# Designing a minibinder against RutR

The target is the HTH-type transcriptional regulator RutR from Escherichia coli O6:H1.

Target sequence: MTQGAVKTTGKRSRAVSAKKKAILSAALDTFSQFGFHGTRLEQIAELAGVSKTNLLYYFPSKEALYIAVLRQILDIWLAPLKAFREDFAPLAAIKEYIRLKLEVSRDYPQASRLFCMEMLAGAPLLMDELTGDLKALIDEKSALIAGWVKSGKLAPIDPQHLIFMIWASTQHYADFAPQVEAVTGATLRDEVFFNQTVENVQRIIIEGIRPR

Starting binder: SDKDAARRFFERVALKLRRYHRAHVDDDDIDEDELNEDGLTFPILVVLGKYARRIVEDAGLPDLAAELQAGLDAILQ

Here is the predicted structure of the unmutated complex.
Amino acid sequence: MTQGAVKTTGKRSRAVSAKKKAILSAALDTFSQFGFHGTRLEQIAELAGVSKTNLLYYFPSKEALYIAVLRQILDIWLAPLKAFREDFAPLAAIKEYIRLKLEVSRDYPQASRLFCMEMLAGAPLLMDELTGDLKALIDEKSALIAGWVKSGKLAPIDPQHLIFMIWASTQHYADFAPQVEAVTGATLRDEVFFNQTVENVQRIIIEGIRPR
Amino acid sequence: SDKDAARRFFERVALKLRRYHRAHVDDDDIDEDELNEDGLTFPILVVLGKYARRIVEDAGLPDLAAELQAGLDAILQ
């Protein structure tokens, strides 16, 4: 144990960050293709360019790595919602949240589908996150949105249903991309279709919550 | 005011972008784990930066939106 132990320097910290990033990216790709049960850590390590031993140093089990991937997905998705403050202009805050959610659906559809697969299975590995940190966040931001409703800055609406509608309407284009493409001939990667999607989803939701 | 709220949000996010850039591009001694105290990994910071840029622009602060874009460009290199 050479403990002088060393806080990671900027250069070493960047190398460690790069390894963790490579492992998480490879894990996302592999879990998205083969599911939790069909994935082996050796596949992930090979794709990430690290040894299995090195991978296990950062993520001590397949279960831990899978949960880490899903938590990263959630944290990315929830970042704009986490940023909501009482003093924000509510319609602008929600309008731009919808756009960011659609950009994430366009840019990371495999992440959305992996999360969706976990939910459809009953969240066997993610339930503690749902009942813990996610619930706490939704309670906090529901209270904030309820404050906007009470002050007349938003039309009457149940805040939890608003949040779920934002998630459902934006994630549909990633989770059900085959249906979207079969029906329209496009995905969110088509710029014209993306802009139409943002405009329509924003209009439906914003006009439903605009104060009278 | 909406501009005041947007300016405060700008300051928080701009600081995080600059700290990340120092830690990861300028080879500074700042540990990424210390930067992650608030749970801010690179993908989260990118999404937050993009969100803040739009909020700030909607509030009528285009110079601050441009600063956020420059901060994003710097960490995306």
């Amino acid at each position: 144990m050479t403990q002088g132990a060393v806080k990671t320097t900027g250069k070493r910290s960047r190398a460690v960050s790069a390894k963790k990033k490579a492992i998480l990216s490879a894990a996302l790709d592999t879990f998205s293709q083969f599911g939790f049960h069909g994935t082996r850590l050796e596949q992930i390590a090979e794709l990430a360019g690290v040894s299995k031993t090195n991978l296990l140093y950062y993520f001590p089990s397949k279960e831990a790595l899978y949960i880490a991937v899903l938590r990263q997905i959630l944290d990315i998705w929830l970042a704009p919602l986490k940023a909501f403050r009482e003093d924000f202009a509510p319609l602008a805050a929600i309008k731009e949240y919808i756009r960011l959610k659609l950009e994430v659906s366009r840019d990371y559809p495999q992440a959305s589908r992996l999360f969706c697969m976990e939910m459809l299975a009953g969240a066997p590995l993610l339930m503690d996150e749902l009942t813990g940190d996610l619930k706490a966040l939704i309670d906090e931001k529901s209270a904030l949105i309820a404050g906007w409703v009470k002050s007349g800055k938003l039309a009457p609406i149940d805040p939890q249903h608003l949040i779920f509608m934002i998630w459902a309407s934006t994630q549909h284009y990633a989770d059900f991309a085959p249906q979207v493409e079969a029906v329209t001939g496009a995905t969110l990667r088509d710029e014209v279709f993306f802009n139409q999607t943002v405009e329509n989803v924003q209009r439906i939701i914003i006009e439903g919550i605009r104060p009278r | 005011s909406d501009k005041d709220a947007a300016r405060r949000f700008f300051e928080r996010v701009a600081l995080k972008l600059r700290r990340y850039h120092r830690a990861h591009v300028d080879d500074d001694d700042i540990d990424e784990d210390e930067l992650n105290e608030d749970g801010l990994t690179f993908p989260i910071l990118v999404v937050l930066g993009k969100y803040a840029r739009r909020i700030v622009e909607d509030a009528g602060l285009p110079d601050l939106a441009a600063e956020l874009q420059a901060g994003l460009d710097a960490i995306l290199q």

All structures and outcomes described here are computed predictions, not laboratory measurements.

## 1. D29→H and I30→T

What D29→H and I30→T do, basically, is sharply reduce predicted binding. Loop residue H29 gains a backbone hydrogen bond with target K7, while position 30 stays unengaged. Elsewhere, binder R8 loses its salt bridge to target D87 and binder F9 leaves target F88, which may matter more. The starting binder remains the template, the best design so far.

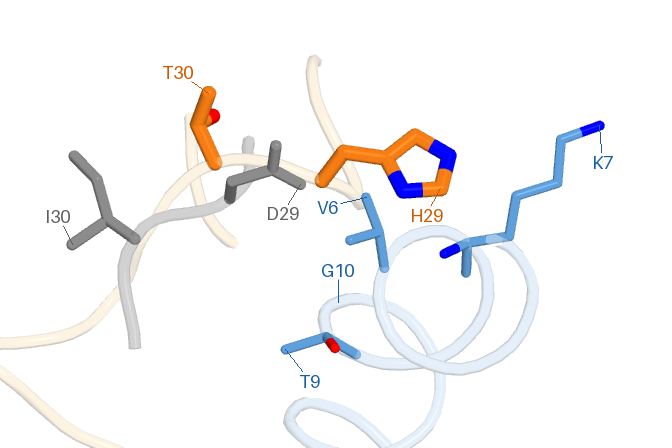
D29→H and I30→T near target K7, T9 and G10, with old side chains gray, new ones orange and target residues blue. The close-ups each come from a single predicted structure, whose polar contacts are dashed; a bond that most other predictions lack is treated as absent in the text.

## 2. D31→K

The D31→K variant is expected to bind about as well as the template, which is retained. D31 only grazes target K7 and S13, and K31 finds no lasting partner, so charge here seems to matter little.

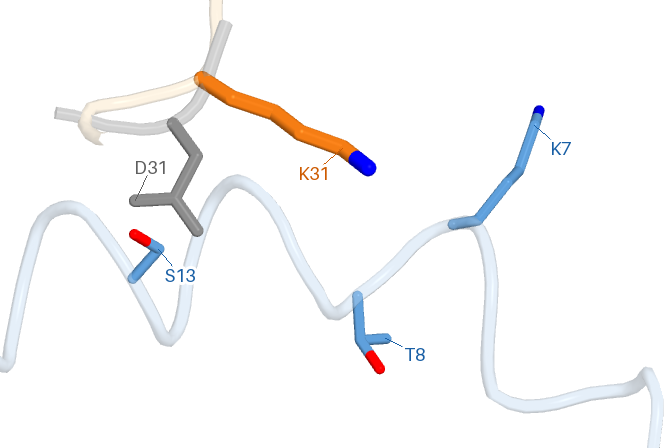
D31→K near target K7, T8 and S13.

## 3. D27→Y and V47→I

Predicted affinity after D27→Y and V47→I stands far below the template's. The changes remove D27's salt bridge to target R14 and alter a helix 2 contact with target P80 and L100. The variant cannot be placed reliably, leaving the cause unresolved. Neither change is kept.

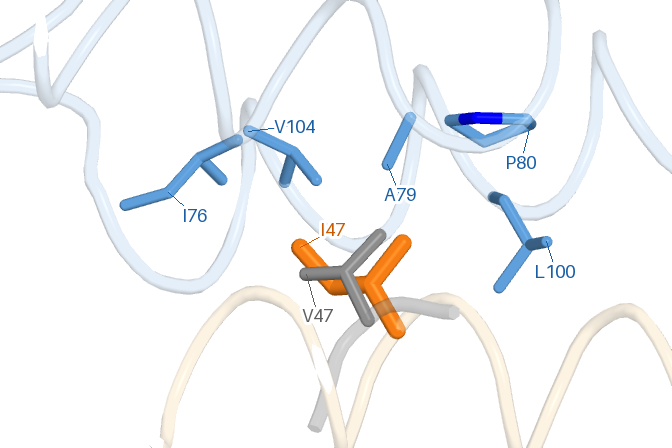
V47→I near target P80 and L100.

## 4. A5→Y, I44→N and R54→W

For modelled binding, combining A5→Y, I44→N and R54→W is very harmful. In the template, which stays, A5 touches target D87, I44 rests against target D75 and I76, and R54 pairs with target E96 and E103. Losing nonpolar surface and salt bridges could both hurt, but no dependable complex emerges to show it.

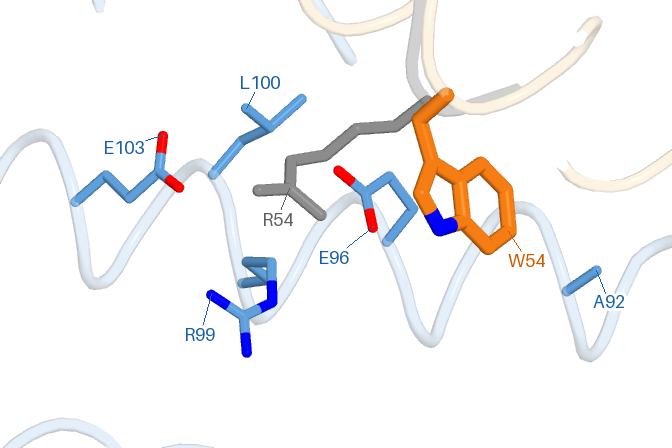
R54→W near target E96, R99 and E103.

## 5. A5→N, D31→Q and I44→F

All told, the A5→N, D31→Q, I44→F variant is predicted to bind far more weakly and is dropped. An aromatic ring may fit poorly where isoleucine meets target D75 and I76, though an uncertain binding mode and two accompanying changes prevent a firm explanation.

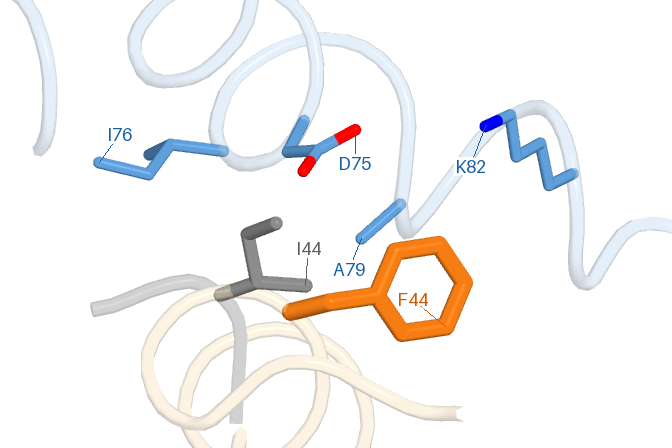
I44→F near target D75 and I76.

## 6. A5→D, R8→E and E34→D

Together, A5→D, R8→E and E34→D basically leave predicted binding as it was. Positions 5 and 8 let go of target D87, and position 34 remains unengaged. The binder shifts and its R12 pairs with target D87, perhaps compensating. The template is unchanged.

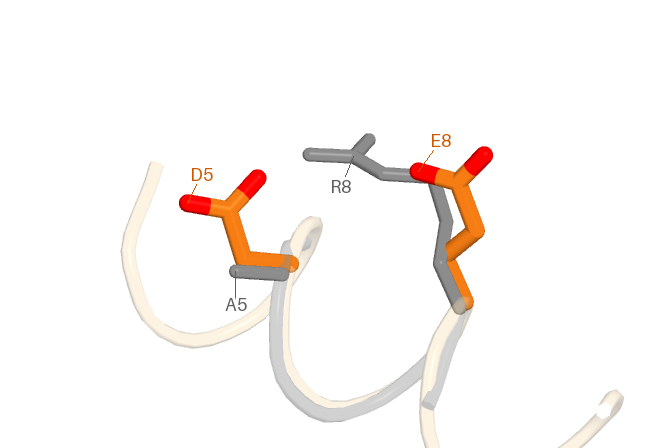
A5→D and R8→E, with the old binder overlaid on the new pose.

## 7. I44→E

The I44→E variant is predicted to bind much more weakly than the template and is discarded. Its placement is uncertain, but this lone change marks position 44 as sensitive. Glutamate probably sacrifices nonpolar contact with target I76 while bringing negative charge toward target D75.

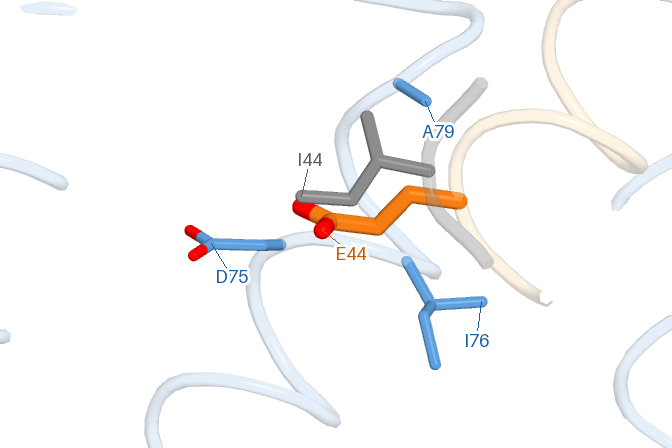
I44→E near target D75, I76 and A79.

## 8. R12→D, V47→S and Y51→I

Computed affinity after R12→D, V47→S and Y51→I stands above the template's. Binder R12 faces a like charge in target R85, whereas aspartate forms a salt bridge with it. S47 keeps contact with target P80 but not L100.

As the binder shifts, I51 trades tyrosine's contacts with target P80, Y97 and L100, and its hydrogen bond to the target A93 backbone, for packing against target F84, F88 and A93. Matched charges and a new hydrophobic fit may both help. All three changes enter the template.

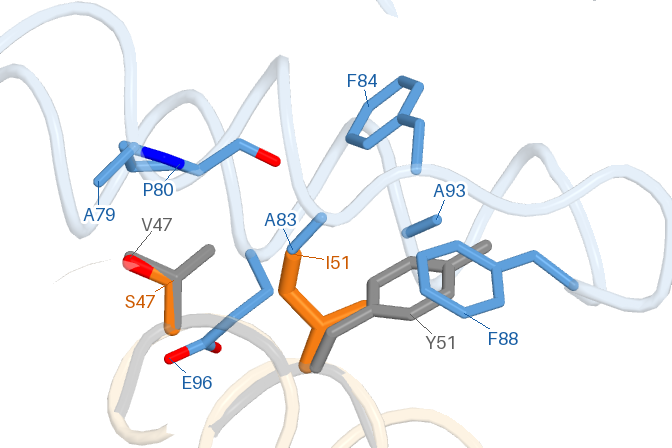
Y51→I and V47→S near target P80, F84 and F88, with the old binder overlaid on the new pose.

## 9. L15→A and R54→A

For predicted binding, L15→A with R54→A is beneficial. Position 15 has no regular target contact either way. A54 still touches target E96, giving up the salt bridge but also the like-charge encounter with target K95. Binder I51 now reaches target L100 and binder I55 reaches target A93, suggesting that helix 2 seats better. Both changes carry forward, their contributions unseparated.

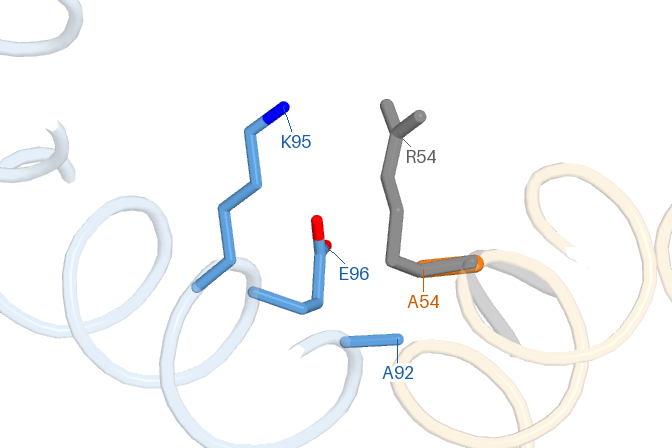
R54→A near target A92, K95 and E96.

## 10. D29→V, S47→M and I51→M

Overall, the D29→V, S47→M, I51→M variant is expected to bind more weakly. V29 loses only faint contacts, and M47 adds target I76. With the binder repositioned, M51 lies against target E96, Y97 and L100, away from target F84 and F88. Leaving that aromatic patch plausibly contributes to the predicted loss. The template stays.

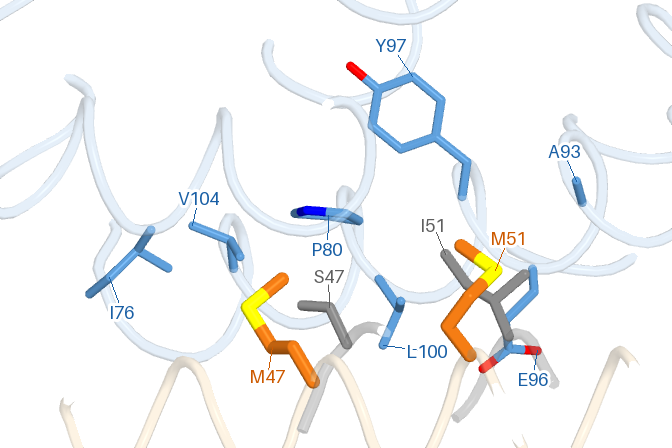
I51→M and S47→M near target I76, P80, Y97 and L100.

## 11. I30→F and D33→N

What I30→F and D33→N do is leave modelled binding roughly unchanged. F30 loses the backbone hydrogen bond to target K21, while N33 removes a negative charge beside target D75. These effects may be small or may cancel, and neither change is adopted.

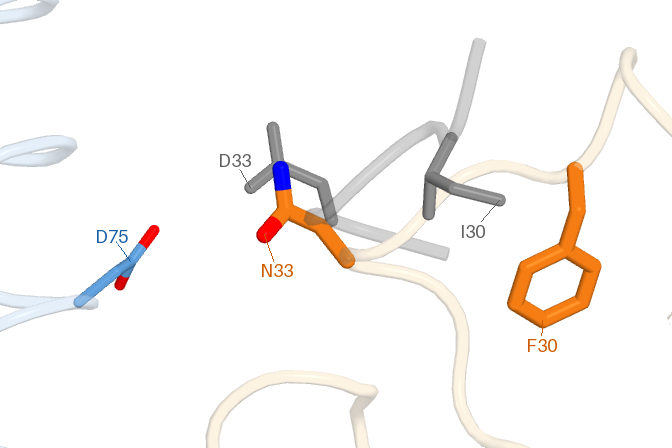
D33→N and I30→F, with target D75.

## 12. I44→G and S47→V

The I44→G, S47→V variant is predicted to show weaker binding than the template, which is kept. Glycine gives up isoleucine's contacts with target A79, K82 and A83, and tends to destabilize helices. V47 adds target A79, apparently too little to compensate, while binder I51 loses target P80 and L100.

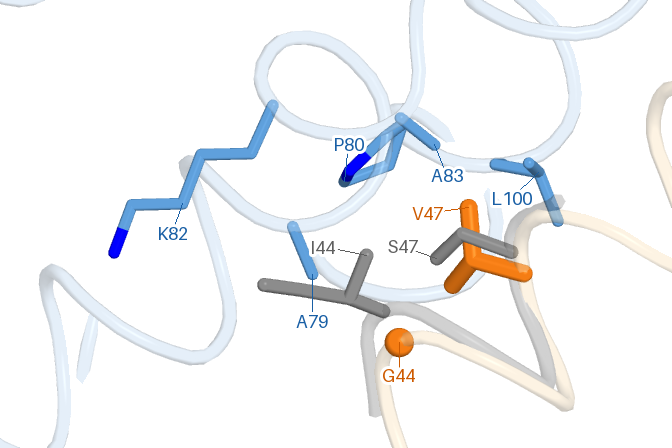
S47→V and I44→G near target A79, P80, K82 and A83.

## 13. F9→L

Predicted affinity after F9→L stands above the template's, so leucine is carried forward. On helix 1, phenylalanine touches target R85, D87 and F88, whereas leucine touches only F88. A smaller hydrophobic group may sit more comfortably beside those charged residues, although the contacts alone do not explain the gain.

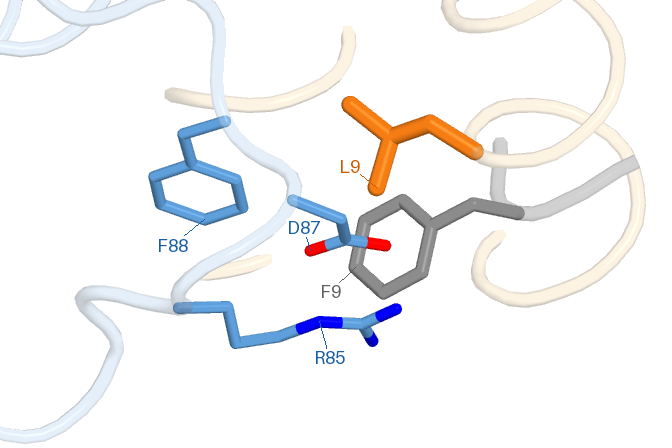
F9→L near target R85, D87 and F88.

## 14. R19→K, I30→D and I55→L

For computed binding, the set R19→K, I30→D and I55→L is slightly harmful and is left out. Position 19 stays off the interface, D30 preserves the backbone bond to target K21, and L55 adds target A89 to its contacts with F88, A92 and A93. The broken salt bridge between binder D27 and target R14 might explain the dip.

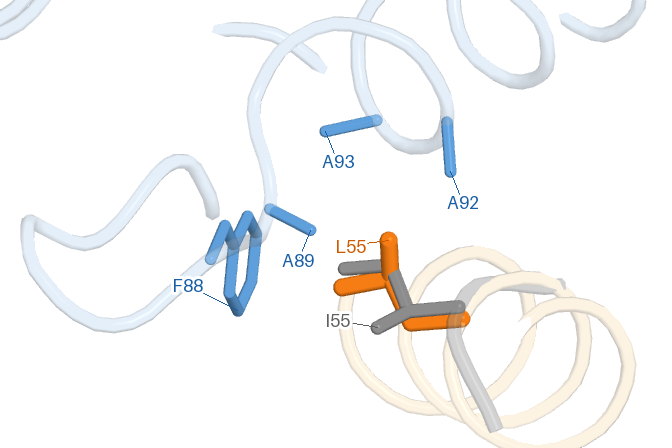
I55→L near target F88, A89, A92 and A93.

## 15. D12→A and I55→A

All told, the D12→A, I55→A variant is predicted to bind more weakly. A12 cannot form the salt bridge to target R85, and A55 loses target F88 and A93, merely brushing A92. Either truncation could be responsible, and the template keeps D12 and I55.

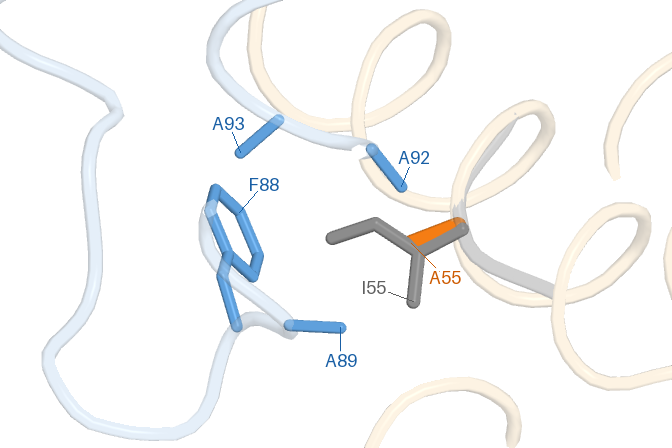
I55→A near target F88, A92 and A93.

## 16. D12→W and I30→W

In effect, D12→W and I30→W reduce predicted binding slightly. W12 lies against target R85, perhaps recovering part of what the salt bridge provides. W30 loses the backbone bond to target K21, and the loop's contacts rearrange. The template holds.

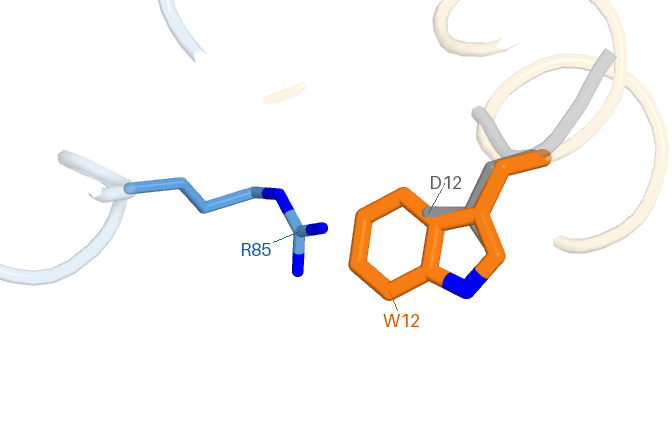
D12→W beside target R85.

## 17. P43→W and I44→Y

The P43→W, I44→Y variant is predicted to bind more weakly than the template and is set aside. Proline scarcely reaches the target, while W43 meets target I76. Y44 retains target K82 and A83 but loses A79. This fits a preference for isoleucine at 44, though replacing proline may also contribute.

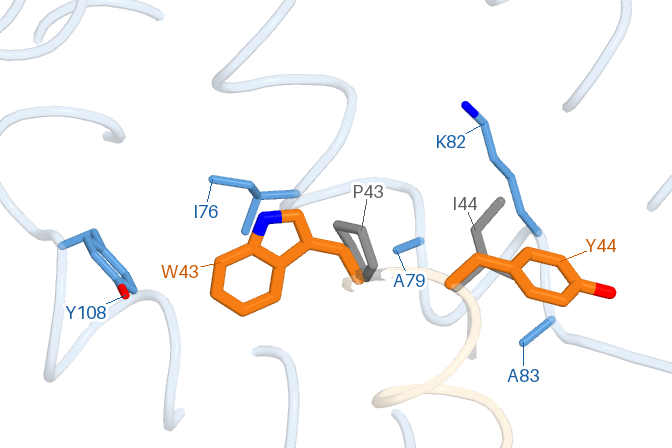
I44→Y and P43→W near target I76, A79, K82 and A83.

## 18. D33→K and S47→Y

Modelled affinity after D33→K and S47→Y stands about level with the template's. K33 turns repulsion from target D75 into a salt bridge, and Y47 adds target A79 and L100. However, binder K50 leaves target L100 and binder I51 leaves target P80, possibly offsetting the gains. Neither change is kept.

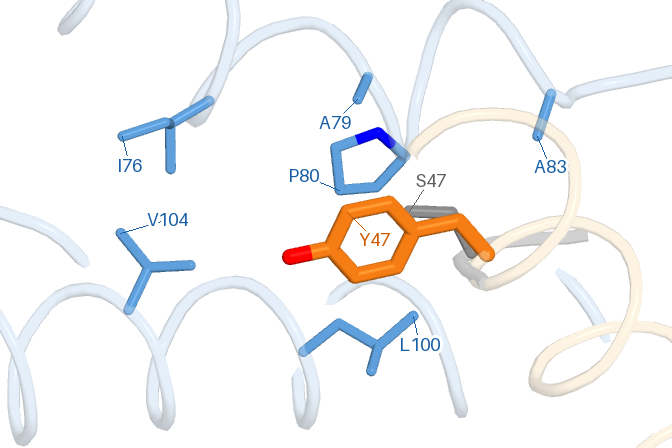
S47→Y near target A79, P80 and L100.

## What RutR wants from a binder

The best design overall is design 13, which carries F9→L, R12→D, L15→A, V47→S, Y51→I and R54→A and is predicted to bind far more strongly than the start.

Final sequence: SDKDAARRLFEDVAAKLRRYHRAHVDDDDIDEDELNEDGLTFPILVSLGKIARAIVEDAGLPDLAAELQAGLDAILQ

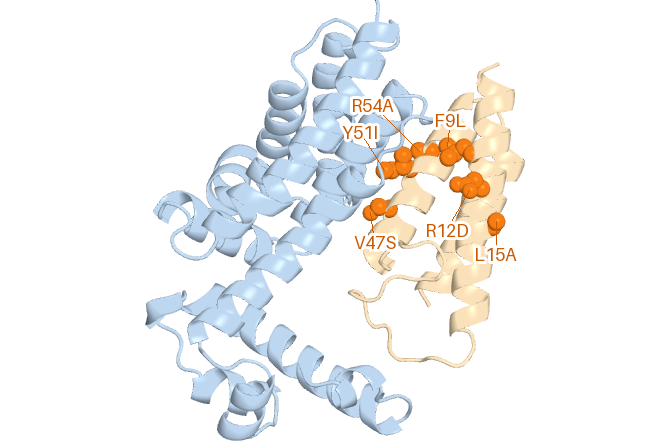
The final complex, with the target pale blue, the binder pale orange and side chains that differ from the start as orange spheres.

The predictions favor an interface carried by branched aliphatic side chains. On binder helix 2, I44 covers target A79, K82 and A83, while binder I51 and I55 engage the patch around target F88 and A93. Helix 1 contributes L9 against target F88 and an acidic D12 opposite target R85. Small residues suffice at binder positions 47 and 54, although 47 can also accommodate tyrosine. Of these preferences, only I44 and L9 rest on single changes; the others are inferred from combinations.

The predictions argue against replacing binder I44, especially with an acid, drawing position 51 away from the target's aromatic patch, or trimming positions 12 and 55 together. Designs that alter the binder's loop bring no predicted gain, even when they add contacts.